A tryptophan, set among the aliphatic side chains of an N-terminal helix, marked the site on bacterial galactoside O-acetyltransferase against which a 65-residue, three-helix minibinder was modelled.

Target sequence: MKVLKIIQKLWVILANNDTKIRYARKMGVTIGEGCTLLGRVEWGSEPYLISIGNQVRITSGVSFVTHDGGMYVLRNKYADMAQADYFGKICIGNNVFIGVNTMILPGVTIGDNVVIGAGSIVTKSIPSNCVACGVPAKQIKGIESYYEKYKTLAVPTKGLPDCEKKREIIHHFSLLDKAD

Starting binder: SFFDSFDEDDIDSMSDDEAAYYLKVFAIAYAEELMRNGGDPEELEEVKEMLESLDPKVAKILFAQ

Computed backbone of the complex, before any changes:
């Protein structure tokens, strides 16, 4: 069984999105429709405490922590805590982006229409319709403000084949250089 | 054995090329052990899927029927 577990862990790193999702569900994670798992996602020791809604994109290095390992200190210091554990569910809503290397702690709920910036440590629940980032993660703006900023800055390259996308990106920046 | 000396924590630092190499090596060895010893057919099918994706030529030779 140990060898198969190692094989499965290696496979999930390399596998396509449908397989990554299938293995996460097999481990007990609840995942809705239209989701994307990129690269290496760590589900932690209690994956069955994690629920994820629809249209959620989770990027490489994201870690879910469903228990408080700090109980180790309490177990050693206090006799009445010798057998103590602490667990918290993690719930992610719909239409959420979680940036690379984000850590999400036990008991956190992330609402709908949320962007979590790369490298964040989410220690407390994040409301719907915002952008949050940092260590610890804090809301930095509403999703409408995020929309207004990028409405004129975004380029329409989603869905293009890679070579066409590269050409459009290069063209975009050549136009900016000429705008002076 | 080879598997007993492997540190699972090293997986977190591997490149994708290293992960593919170790996956192929471990999957082949595990599949051969399952076939040799009449192991769990669900596990064998799972490993077969991985190898067919990773290296179809090796999978064809290994699982020839």
């Amino acid at each position: 069984m140990k060898v198969l577990k190692i094989i499965q862990k290696l496979w999930v790193i390399l596998a396509n999105n449908d397989t990554k999702i299938r293995y996460a569900r097999k481990m007990g994670v609840t995942i809705g429709e239209g989701c994307t798992l990129l690269g290496r996602v760590e589900w932690g020791s209690e994956p069955y405490l994690i629920s994820i809604g629809n249209q959620v994109r989770i990027t490489s290095g994201v870690s879910f922590v469903t228990h408080d390992g700090g109980m180790y200190v309490l177990r050693n210091k206090y006799a009445d805590m010798a057998q103590a554990d602490y667990f918290g569910k993690i719930c992610i809503g719909n239409n959420v982006f979680i940036g690379v290397n984000t850590m999400i702690l036990p008991g956190v709920t992330i609402g709908d229409n949320v962007v979590i910036g790369a490298g964040s440590i989410v220690t407390k629940s994040i409301p719907s319709n915002c952008v949050a980032c940092g260590v610890p993660a804090k809301q930095i703006k509403g999703i409408e403000s995020y929309y207004e900023k990028y409405k004129t800055l975004a380029v329409p390259t989603k869905g293009l084949p890679d070579c066409e996308k590269k050409r459009e990106i290069i063209h975009h920046f050549s136009l900016l250089d000429k705008a002076d | 054995s080879f598997f007993d000396s492997f540190d699972e924590d090293d997986i977190d630092s591997m490149s994708d090329d290293e992960a593919a190499y170790y996956l192929k090596v471990f999957a082949i060895a595990y599949a051969e052990e399952l076939m040799r010893n009449g192991g769990d057919p669900e596990e064998l099918e799972e490993v077969k899927e991985m190898l067919e994706s990773l290296d179809p030529k090796v999978a064809k030779i290994l699982f020839a029927q």

No binding was measured; every structure and effect described here is a prediction. Each step was compared with the best design so far, and residues belong to the binder unless marked as the target's.

The first step, Glu46→Val with Ser53→Ile in helix 3, greatly reduced predicted binding. Glu46 had hydrogen-bonded to target Gln8 and Tyr23, and Ser53 had rested against target Trp11. Valine cannot supply those bonds, which may have mattered, but the variant could not be placed reliably on the target.

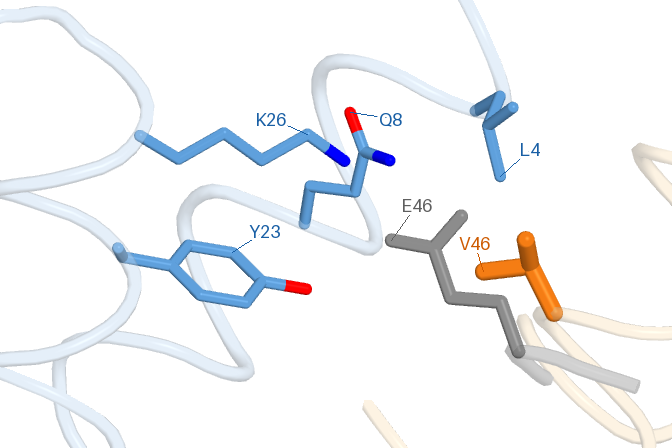
Glu46→Val near target Leu4, Gln8, Tyr23 and Lys26, with the old side chain gray, the new one orange and target residues blue. Only one of the repeated predictions is pictured each time, with dashes for its possible hydrogen bonds; only those that persist from model to model count as bonds in the text.

Asp16→Arg, Leu23→Phe and Glu49→Ile improved predicted binding, and all three were carried forward. In helix 2, Arg16 exchanged a salt bridge with target Arg40 for hydrogen bonds to the backbone of target Ile13 and Leu14. Phe23 kept leucine's contacts with target Ile7, Leu10 and Trp11 and also reached Leu14, plausibly covering this nonpolar patch more fully. In helix 3, Ile49 gave up a salt bridge with target Arg22 to lie against target Tyr23 and Lys26, and Glu52 paired with that lysine.

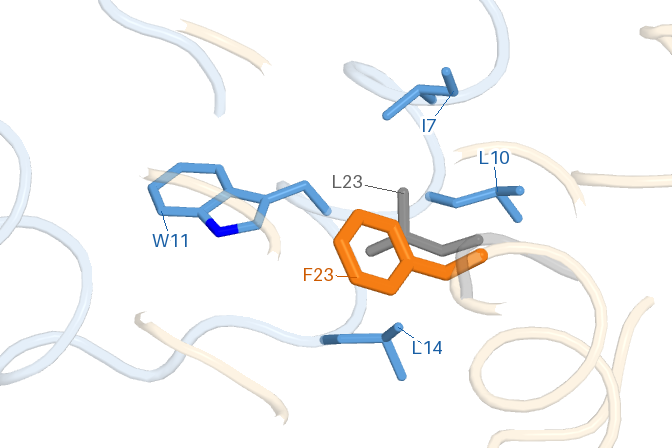
Leu23→Phe among target Ile7, Leu10, Trp11 and Leu14, with the old binder superposed on the new pose.

The variant bearing Arg16→Asp, Ala27→Leu and Tyr30→Val was expected to be a much weaker binder. No dependable complex emerged. Aspartate cannot donate arginine's hydrogen bonds, and valine is probably too short to span target Val3, Leu4 and Ile7 as Tyr30 had. Ala27 had only grazed target Ile7.

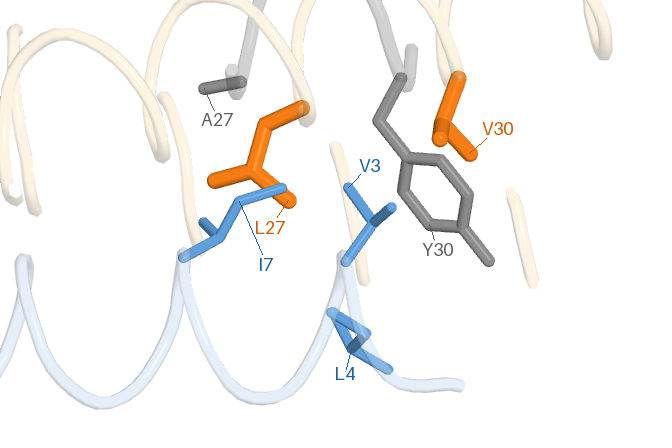
Tyr30→Val and Ala27→Leu, overlaid on the earlier pose beside target Val3, Leu4 and Ile7.

Next came Tyr22→Met, Phe23→Ala and Glu52→Ile, which sharply reduced predicted binding. The binder's placement became uncertain. Tyr22 had scarcely reached target Leu10, so removal of the central Phe23 ring, or of the charge paired with target Lys26, seemed the likelier cause.

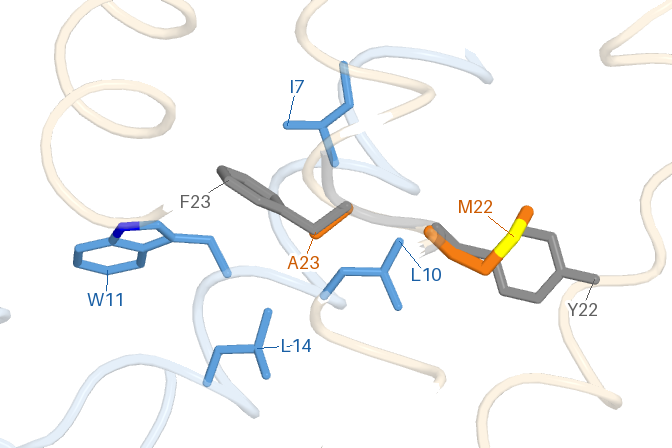
Phe23→Ala and Tyr22→Met, overlaid on the earlier pose beside target Ile7, Leu10, Trp11 and Leu14.

Ala19→Asp with Tyr30→Pro was expected to reduce affinity greatly. The model again found no trustworthy arrangement. Aspartate put a charge where alanine had met target Leu14, while proline removed an aromatic contact and may have distorted helix 2.

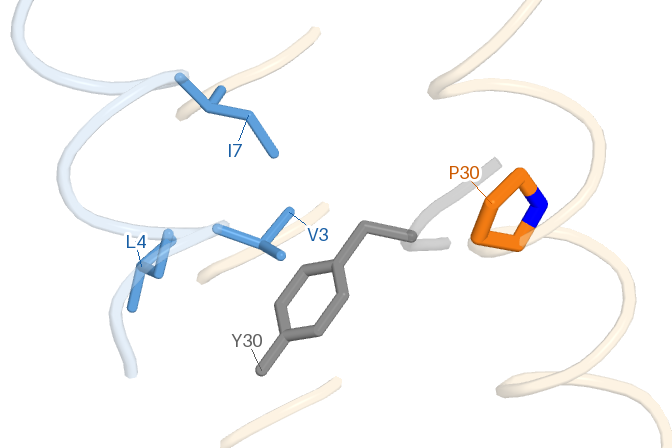
Tyr30→Pro, overlaid on the earlier pose beside target Val3, Leu4 and Ile7.

With Arg16→Val, Glu46→Thr and Leu54→Phe, predicted binding was much reduced. The shorter residues at 16 and 46 lost their hydrogen bonds to the target backbone and target Gln8, respectively. Leu54 in helix 3 had touched both Trp11 and Leu14 of the target, whereas phenylalanine kept only Leu14, suggesting a poorer fit despite its size.

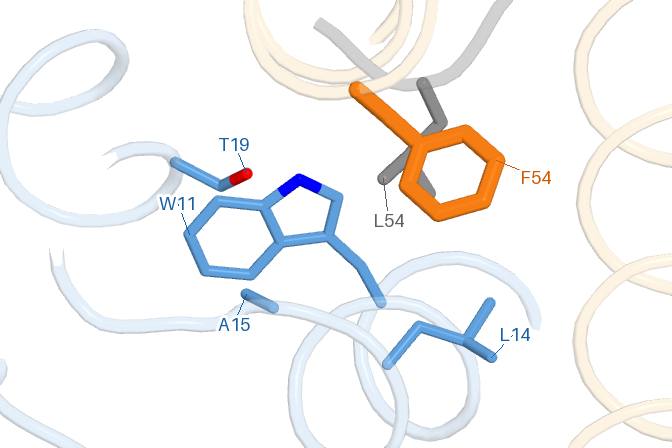
Leu54→Phe with target Trp11, Leu14, Ala15 and Thr19.

Phe3→Leu and Arg36→Glu left predicted binding essentially unchanged and were not retained. Leucine in the N-terminal loop met target Val3 as phenylalanine had, and position 36 made no lasting contact with the target in either form.

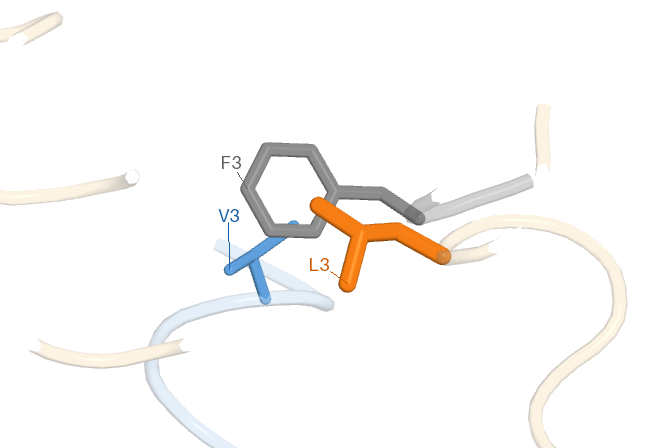
Phe3→Leu beside target Val3.

The following step, Ala20→Glu with Ile49→Ser, was expected to have little effect on affinity and was not kept. Glu20 still lay against target Leu14, presumably through its methylene groups. Ser49 held on to target Tyr23 but not Lys26, suggesting that isoleucine's bulk was dispensable.

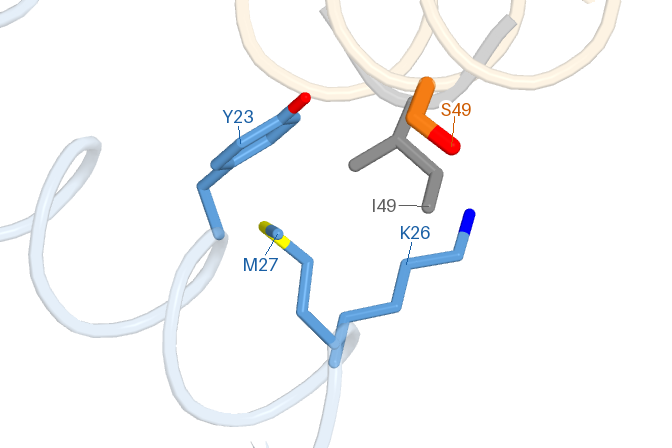
Ile49→Ser with target Tyr23, Lys26 and Met27.

Combining Glu8→Lys, Phe23→Leu and Leu54→Met gave what was expected to be a weaker binder. The charge reversal in helix 1 removed a salt bridge with target Lys9. Positions 23 and 54 kept all their target partners, so any cost there was not apparent from the contacts.

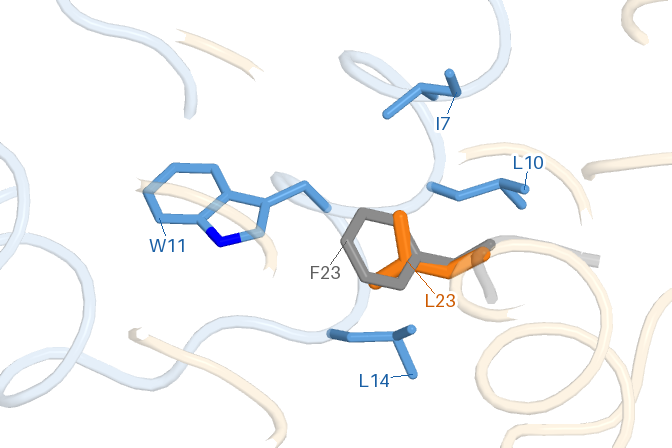
Phe23→Leu among target Ile7, Leu10, Trp11 and Leu14.

Glu8→Asn, Phe26→Ala and Leu54→Thr strongly reduced predicted binding. Asn8 made a hydrogen bond in place of the salt bridge with target Lys9. Ala26 kept target Ile7 but lost Ile6, and Thr54 left target Leu14 and only brushed Trp11 and Thr19. Shrinking two hydrophobic side chains probably left the target helix less well covered.

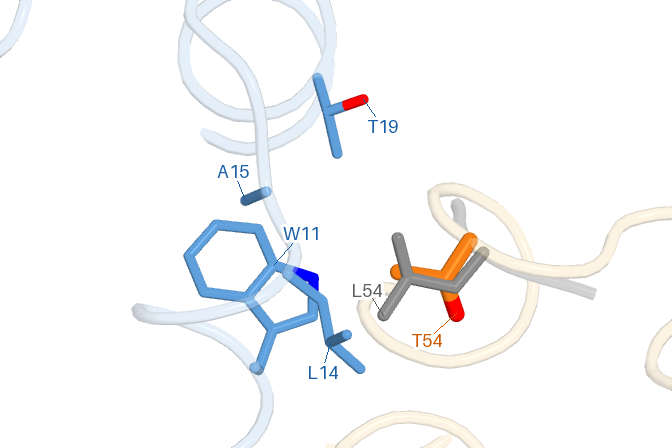
Leu54→Thr with target Trp11, Leu14, Ala15 and Thr19.

Ala19→Met with Glu42→Arg was expected to enhance affinity, and this variant became the best design so far. Alanine had reached only target Leu14, whereas the long, flexible methionine also met target Leu10 and Ile13. Glu42 had lacked a stable partner and Arg42 merely skimmed target Ser45, so added nonpolar burial at 19 was the likelier explanation, although neither replacement was tested alone.

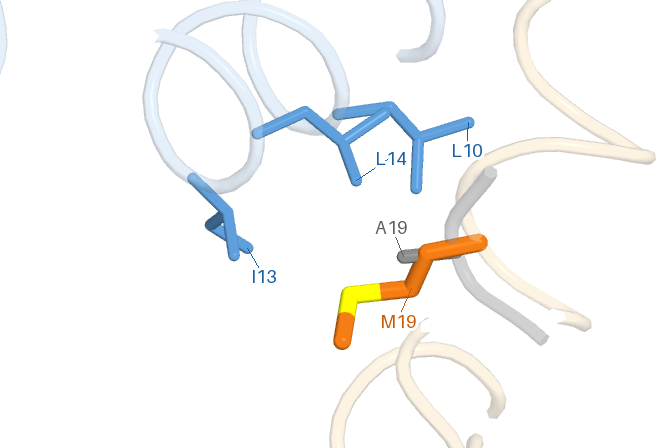
Ala19→Met with target Leu10, Ile13 and Leu14.

After Arg42→Lys and Ile49→Phe, predicted binding was reduced. Lys42 made no persistent contact. Phe49 added target Trp11 and Arg22 to isoleucine's partners, but Met50 lost target Tyr23, so the ring may have gained its contacts at a neighbour's expense.

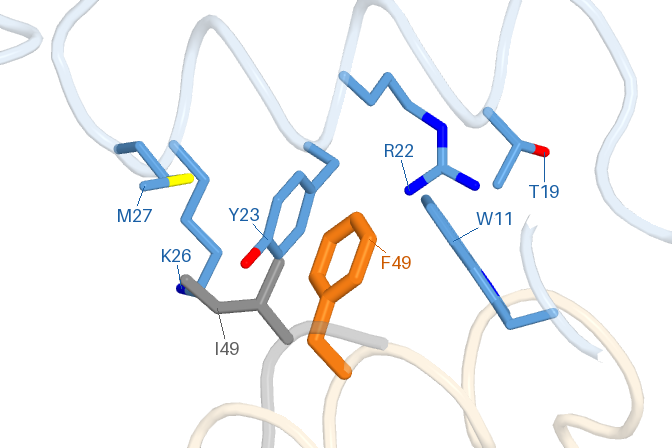
Ile49→Phe with target Trp11, Thr19, Arg22, Tyr23, Lys26 and Met27.

A design with Phe3→Tyr, Tyr30→Met and Met50→Trp was expected to be a weaker binder. Positions 3 and 30 kept their partners, and Trp50 added target Leu4 to methionine's contacts with target Ile7, Gln8, Trp11 and Tyr23. However, the hydrogen bond from Glu46 to target Gln8 disappeared, perhaps crowded out by the indole.

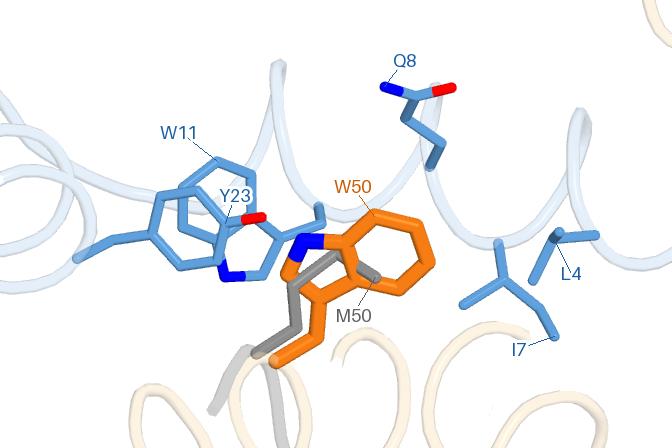
Met50→Trp with target Leu4, Ile7, Gln8, Trp11 and Tyr23.

Ala20→Ile, Ala27→Phe and Ile49→Trp were together expected to reduce affinity substantially. None of the enlarged side chains found a new partner. Although contacts formed elsewhere with target Met1 and Val3, Phe23 lost target Leu14, Glu43 lost target Leu4, and Glu46 lost its bond to target Gln8. The added bulk may have shifted the binder.

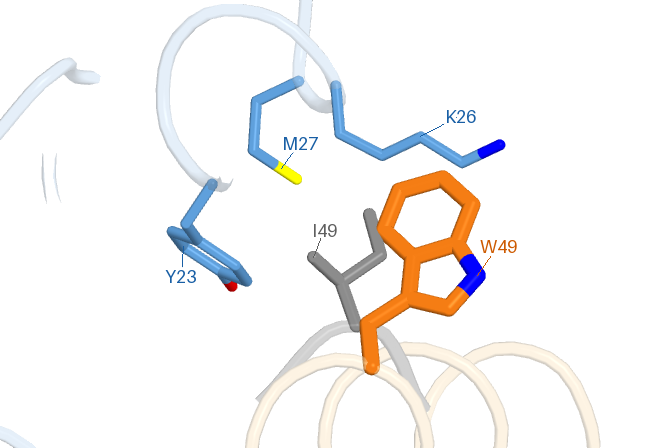
Ile49→Trp with target Tyr23, Lys26 and Met27.

With Phe6→Ser, Glu8→Arg and Ala20→Glu, predicted binding was about the same, and the variant was set aside. The N-terminal loop released target Val3 and Ile6, which suggested that it contributed little. Position 8 was only marginally in contact with target Lys9 before and after, and Glu20 preserved the contact with target Leu14.

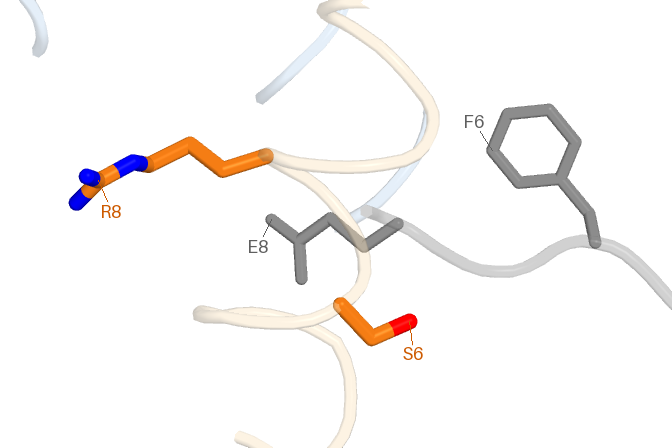
Glu8→Arg and Phe6→Ser, with the old binder superposed on the new pose and no target residue near enough to draw.

Met19→Pro and Tyr30→Glu reduced predicted binding. Proline kept target Leu14 but lost Leu10 and Ile13, and nearby Arg16 came away from target Leu14. Glu30 lost target Leu4 and set a carboxylate against target Val3 and Ile7, probably a poor match for those hydrocarbon side chains.

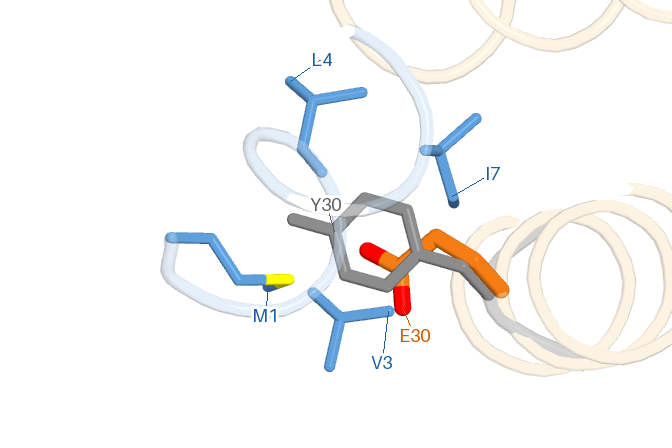
Tyr30→Glu with target Met1, Val3, Leu4 and Ile7.

Pairing Phe23→Met with Ile49→Tyr was expected to give a far weaker binder. Met23 no longer reached target Ile7. Tyr49 gained a hydrogen bond to the backbone of target Tyr23, but Met50 lost its contact with that residue, as it had alongside Phe49. Either disturbance could have outweighed the new bond.

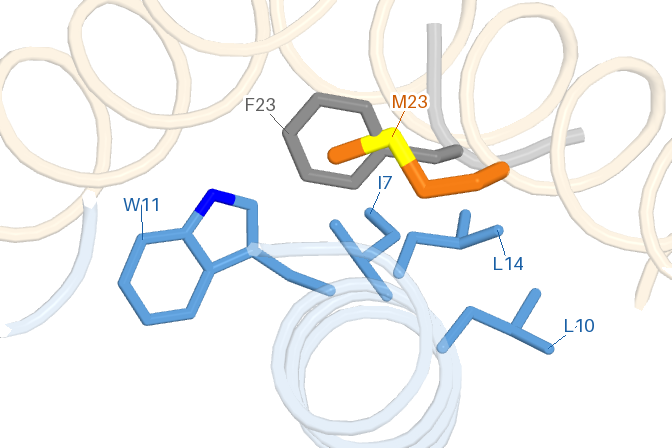
Phe23→Met among target Ile7, Leu10, Trp11 and Leu14.

The best design overall carried Asp16→Arg, Ala19→Met, Leu23→Phe, Glu42→Arg and Glu49→Ile. It was expected to be a much stronger binder than the starting design, and its interface was modelled with confidence.

Final binder: SFFDSFDEDDIDSMSRDEMAYYFKVFAIAYAEELMRNGGDPRELEEVKIMLESLDPKVAKILFAQ

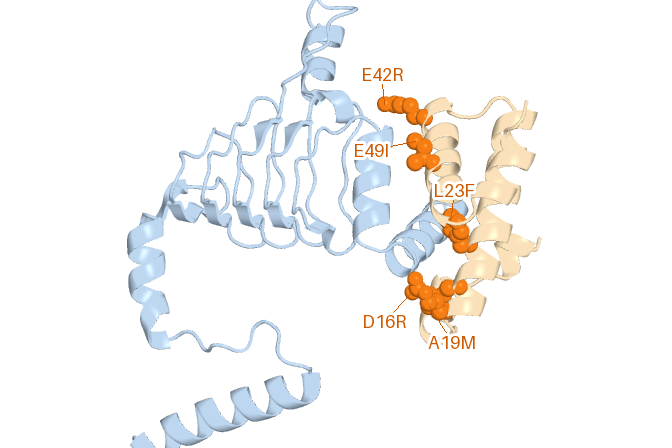
The final complex, with the target pale blue, the binder pale orange and side chains that differ from the start as orange spheres.

Because replacements always came in groups, preferences at single positions remain inferences. The predictions favored a hydrophobic ridge on helix 2 matched to the target's N-terminal helix: a long, flexible Met19 against target Leu10, Ile13 and Leu14, an aromatic Phe23 beside target Trp11, and the rings of Phe26 and Tyr30 around target Ile7. From helix 3, they favored the medium-sized nonpolar Met50 and Leu54 against target Trp11. At the rim, they favored polar partners, with Arg16 donating to the backbone of target Leu14, Glu46 accepting from target Gln8, and Glu52 pairing with target Lys26.

The N-terminal loop tolerated change, as did position 20 with glutamate and position 49 with serine. The predictions disfavored designs that shrank the aromatic residues of helix 2, put acidic residues or proline at 19 or 30, enlarged Ala27, or introduced rings at 49, 50 or 54, even when those rings touched more of the target.